# Reading a minibinder's interface with tubulin-specific chaperone A

The target is tubulin-specific chaperone A from Lepeophtheirus salmonis: MDQKIKKLKIQTGVVKRLGKEKLSYRKEADMQKAKVEKMKADGRDECEVKKMNECMQESLMMIPDCHRRLENAIPELKAILNEFNSEEYNGNGDVLAAKKALEDSEEHLKAQ

The starting binder is a 69-residue minibinder: SLPLYLAVRPMAKQLRELLDQPDLEFEIFMEADDLGAEAMEILSDPKDNEEAMARFIEKYVKVMKKVNQ

Computed backbone of the complex, before any changes:
């Protein structure tokens, strides 16, 4: 496999992952909050409740972390993608995936 | 189940840390990246899918064996 294509695929994966992780941590935090409330209502062990609450706090902290890492990853993907401007790459699947990841990243940066 | 959830969560964290390593072999990176995405879907799903968690754990063990070779 062309080393240029490998670099593109790796950085595309990084941008995609960070965007999805930011969204997923928000979803996980919401689910964990609901679980903490249910565990308390059900009289679950205090140590188990404390552990779930710690998971929730960690998930909340990961959201701004993913956001900053995504902001840093986007310029790197754009720079790599600029190496694929020739017409021979029109319709290339990895180039298209990188462009899609950049498009999706704009929405991920706006998400809370 | 809570025990499976609490087991998968740190595995997902380990995959995230693995993917940050600058010298990770390409094929392992692609495999770990796919598996990390699987973990995040499982962990953020309000349905407690024990089969999905068990399958993830099996895949995680295989990936980490390759990493530790």

The target's site is almost entirely helical. One stretch carries I10, R17, K20, E21, S24 and E28, and another carries K51, C55, E58, M62 and R69. The binder faces them with two helices.

Every structure and binding outcome here is computed, and none is measured. Each design mutates the binder and is compared with the parent sequence, the best one so far.

## L to A at position 43

Is L to A at position 43 worth pursuing for binding?

Result: No, it is predicted to bind worse. Either side chain on the second helix only grazes target E28 and M31. Contacts shift elsewhere, and binder D33 loses its salt bridge to target R17. Alanine may be too small to support the surrounding packing.

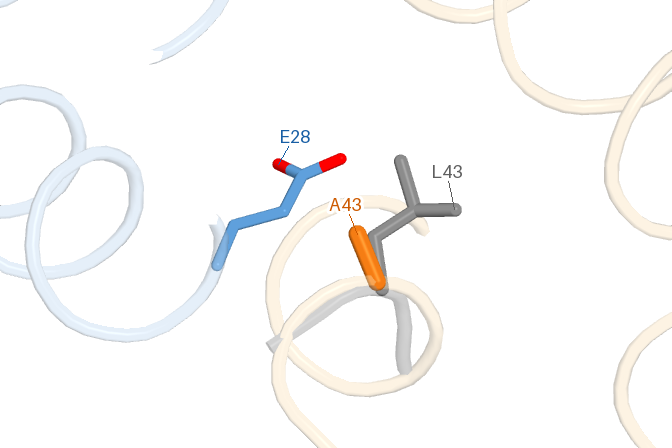
L to A at position 43 beside target E28, with the old side chain gray, the new one orange and the target blue. The close-ups each come from a single predicted structure, whose polar contacts are dashed; only those that persist from model to model count as bonds in the text.

## S to A at position 44

Is S to A at position 44 a gain, a loss or neutral?

Result: Neutral, by prediction. Serine rests against target S24 and K27, while alanine keeps only K27. The hydroxyl seems dispensable.

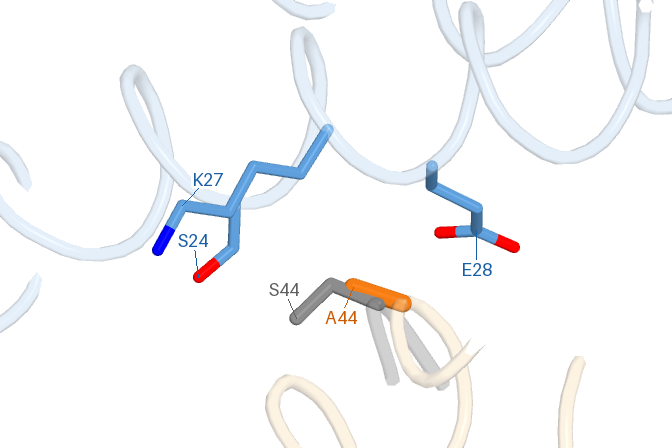
S to A at position 44, with target S24, K27 and E28.

## R to S at position 16

What is your verdict on R to S at position 16: help, hindrance or neither?

Result: A large predicted hindrance. On the first helix, arginine packs against target M62, despite lying near the like-charged R69. With serine, the model finds no reliable binding arrangement. The long side chain probably supplies packing that serine cannot reach far enough to replace.

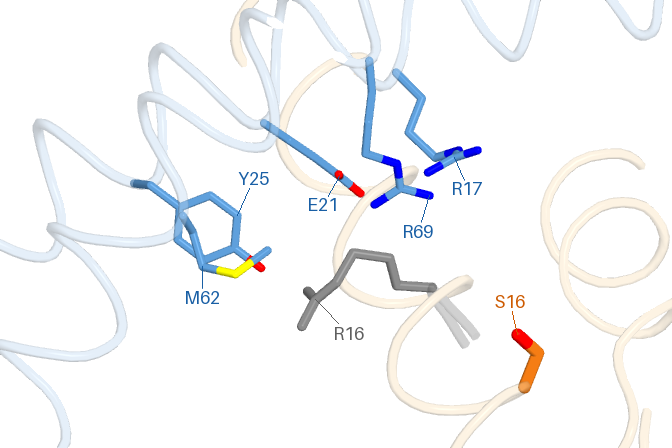
R to S at position 16, overlaid on the parent's pose, with target R17, E21, Y25, M62 and R69.

## L to V at position 43

Does L to V at position 43 make a stronger binder than the parent sequence?

Result: No, the two are computed to be equivalent. Valine packs against target E28, which leucine only brushes. Since alanine fares worse, this position may need some hydrophobic bulk.

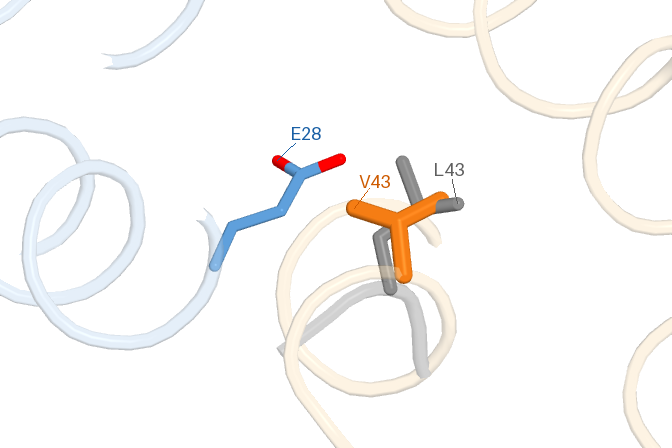
L to V at position 43, with target E28.

## G to H at position 36

Is G to H at position 36 worth pursuing?

Result: Yes, it is predicted to bind better. Glycine makes no steady contact from the second helix. Histidine lies against target R17 and E21 and hydrogen-bonds to E21, which binder R16 now touches too. The ring plausibly fills unused space while offering the carboxylate a polar partner. This design becomes the parent sequence.

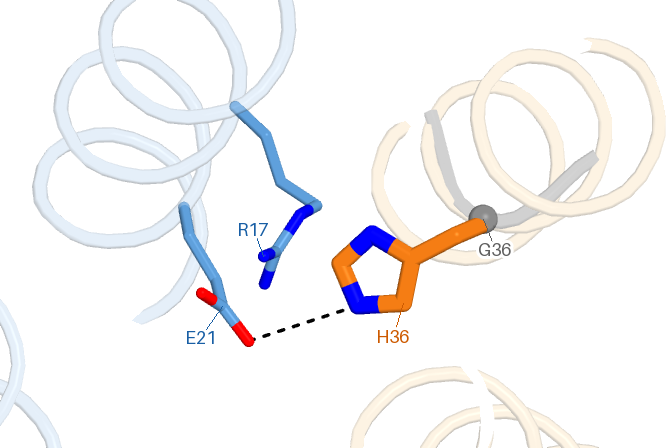
G to H at position 36, with target R17 and E21.

## D to K at position 33

How would you label D to K at position 33: gain, loss or neutral?

Result: A large predicted loss. Aspartate on the second helix forms a salt bridge with target R17, whereas the lysine design yields no trustworthy pose. Placing a positive charge beside that arginine probably turns attraction into repulsion.

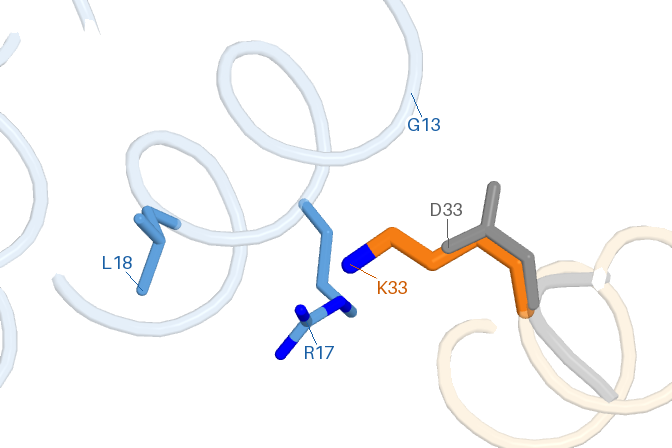
D to K at position 33, overlaid on the parent's pose, with target G13, R17 and L18.

## F to W at position 29

Does F to W at position 29 help, hinder or do neither?

Result: Neither, in the model. Both rings pack against target I10 from the second helix, and binder M40 picks up target E21. Phenylalanine seems to cover this hydrophobic spot adequately.

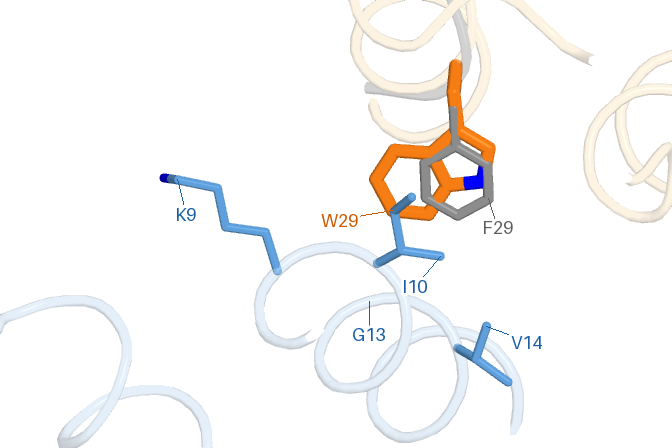
F to W at position 29, with target K9, I10, G13 and V14.

## D to Y at position 33

Is the design with D to Y at position 33 stronger than its parent?

Result: No, predicted binding is equivalent. Tyrosine gives up the salt bridge but packs against target G13 and R17, which may compensate. So the negative charge is replaceable, and lysine's large penalty more likely comes from its positive charge.

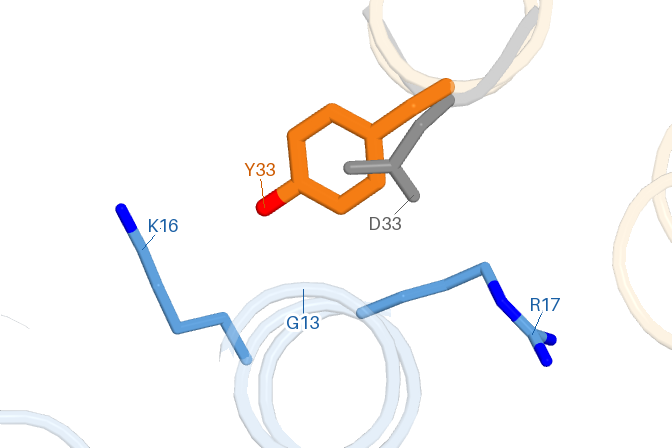
D to Y at position 33, with target G13, K16 and R17.

## L to F at position 6

Should we pursue L to F at position 6?

Result: Not for binding, which is predicted to be unchanged. From the first helix, leucine touches target K51, and phenylalanine extends to M52 and C55. However, binder K13 loses a salt bridge to target E58, and binder R16 leaves target E21. These changes may cancel out.

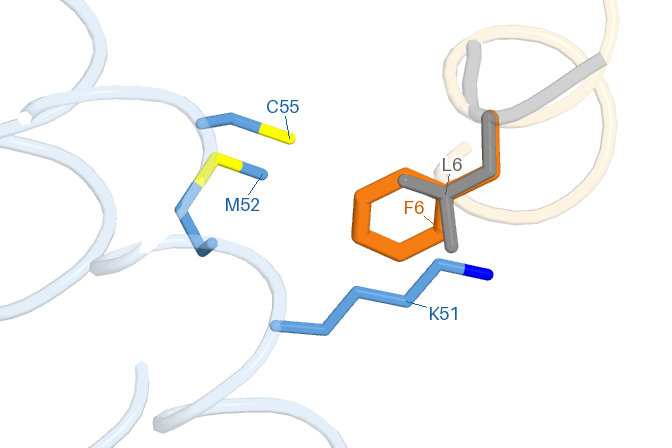
L to F at position 6, with target K51, M52 and C55.

## R to Y at position 9

Gain, loss or neutral for R to Y at position 9?

Result: A predicted loss. This first-helix arginine forms salt bridges with target E28 and E58, packs on C55, and hydrogen-bonds to S59 and the C55 backbone. Tyrosine keeps hydrogen bonds and packing here but cannot form the salt bridges. Binder Y5 and D33 also lose their respective bonds to target E28 and R17. A neutral ring seems a poor match for this acidic patch.

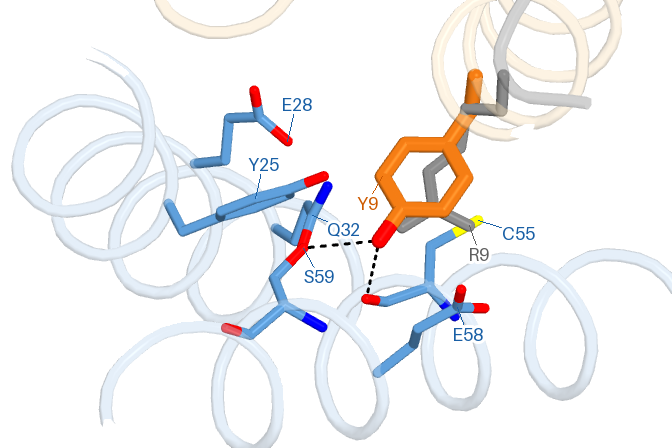
R to Y at position 9, with target Y25, E28, Q32, C55, E58 and S59.

## M to L at position 40

Is M to L at position 40 a help, a hindrance or neither?

Result: Neither, according to the prediction. On the second helix, methionine lies against target S24 and Y25, while leucine covers K20, E21 and S24. Binder E41 gains a salt bridge to target K20, but binder K13 and D33 lose theirs. The exchange appears roughly even.

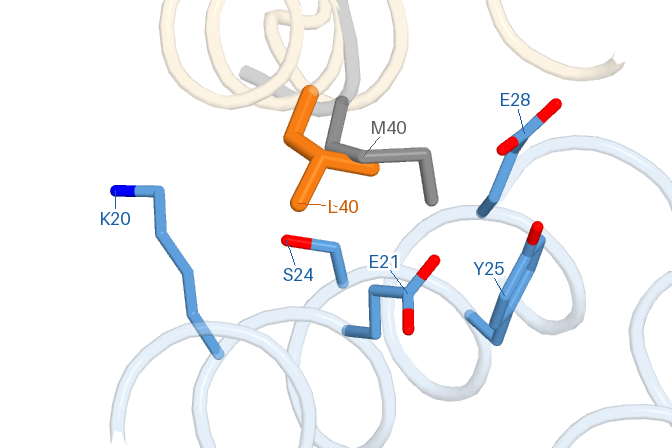
M to L at position 40, with target K20, E21, S24, Y25 and E28.

## R to K at position 9

Does R to K at position 9 outperform the parent sequence?

Result: No, it is computed to be weaker. Lysine keeps the salt bridge to target E28 and the packing on C55, but loses the E58 bridge and the hydrogen bonds. Binder Y5 and L6 also shed packing. Taken with tyrosine, this suggests the site needs both charge and the branched hydrogen-bonding reach of arginine.

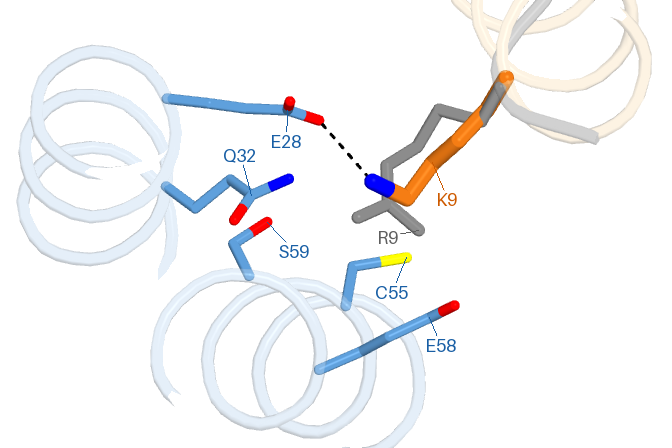
R to K at position 9, with target E28, Q32, C55, E58 and S59.

## E to D at position 41

Is E to D at position 41 worth taking further?

Result: Yes, predicted binding improves. Glutamate on the second helix has no steady partner in the parent, whereas aspartate forms a salt bridge with target K20. Binder A37 and M40 also settle against K20, and M40 against E21, though binder Y5 leaves target M31. The shorter side chain may hold its charge in a better place. This design, retaining H36, becomes the parent sequence.

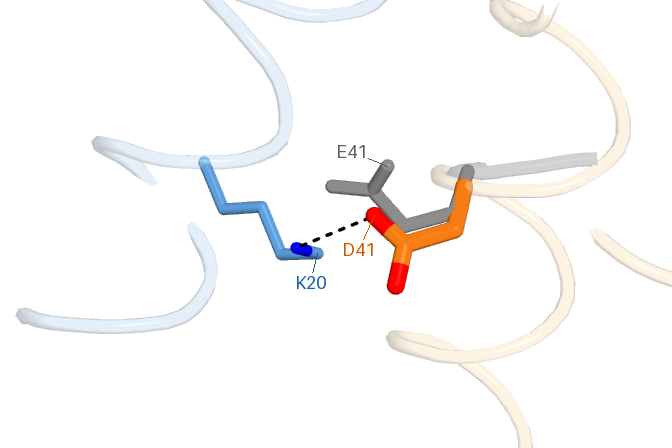
E to D at position 41, with target K20.

## L to M at position 2

Which label fits L to M at position 2: gain, loss or neutral?

Result: Neutral in the prediction. Near the start of the first helix, leucine skims target M52 and methionine packs against it. Meanwhile, the binder's loop residue P46 loses target M31. The extra contact at this edge brings no evident net benefit.

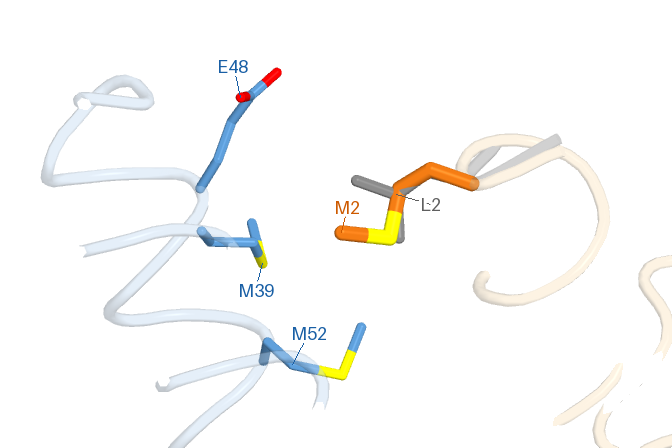
L to M at position 2, with target M39, E48 and M52.

## F to W at position 29, alongside H36 and D41

On this parent, does F to W at position 29 help, hinder or do neither?

Result: Neither, by prediction. Tryptophan keeps phenylalanine's contact with target I10 and adds G13, while binder P46 loses target M31. Again, the larger ring offers no apparent advantage.

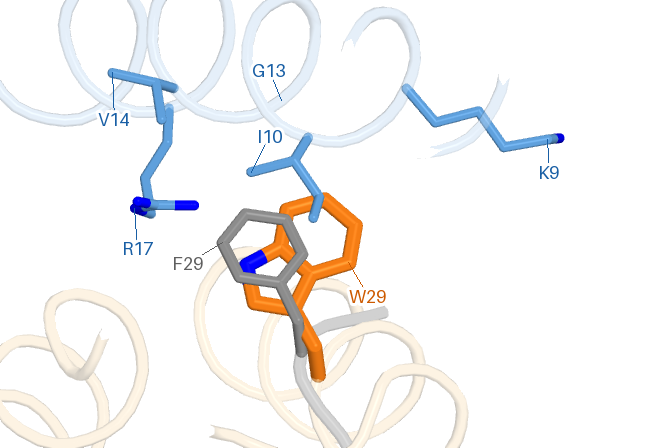
F to W at position 29, with target K9, I10, G13, V14 and R17.

## A to G at position 37

Does A to G at position 37 give a stronger binder?

Result: No, an equivalent one in the model. Alanine on the second helix packs against target K20, while glycine accepts a hydrogen bond from it through the backbone. That bond may offset the lost methyl group and glycine's lower helix propensity.

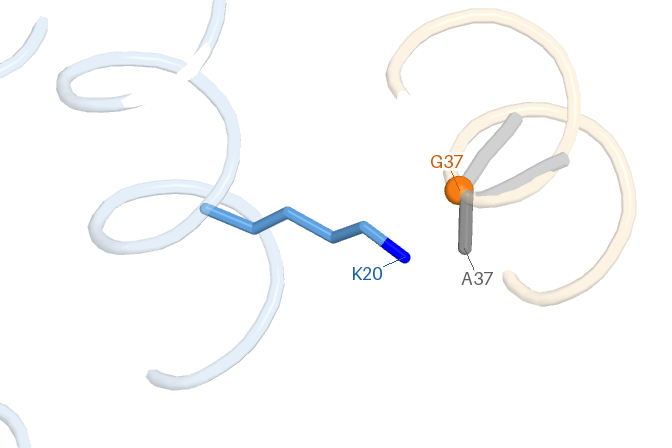
A to G at position 37, with target K20.

## What the target wants

The best design carries G to H at position 36 and E to D at position 41: SLPLYLAVRPMAKQLRELLDQPDLEFEIFMEADDLHAEAMDILSDPKDNEEAMARFIEKYVKVMKKVNQ

It is predicted to bind far better than the starting sequence, with a confidently modelled interface.

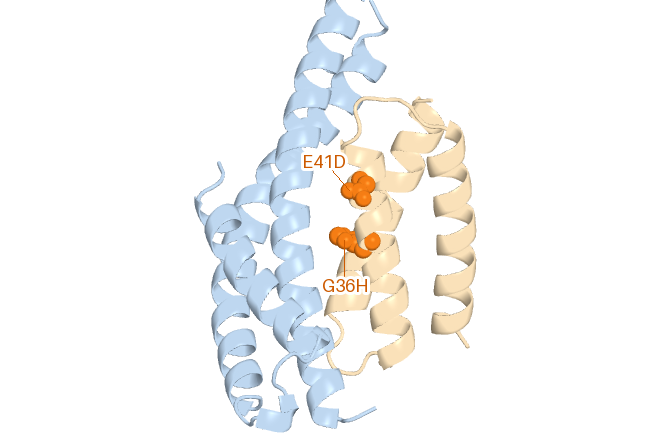
The final complex, with the target pale blue, the binder pale orange and the mutated side chains as orange spheres.

On the first helix, the predictions favor arginine at position 9, reaching target E28 and E58. They also favor keeping R16, which in the final model packs on target M62 and forms salt bridges with E21 and D65. On the second helix, they favor histidine at 36 against target R17 and E21, and aspartate at 41 for target K20. Position 33 accepts aspartate or tyrosine beside target R17.

Positions 29 and 40 provide hydrophobic packing and tolerate the similar side chains tried. Binder Y5, K13, D20 and F26 also contribute modelled contacts, though no mutation tests them.

The predictions argue against lysine at 33, serine at 16, lysine or tyrosine at 9, and alanine at 43. Extra packing at 2, 6 or 29 brings no computed gain. The favored additions are polar side chains that engage the target's charged residues from positions that previously had no steady contact.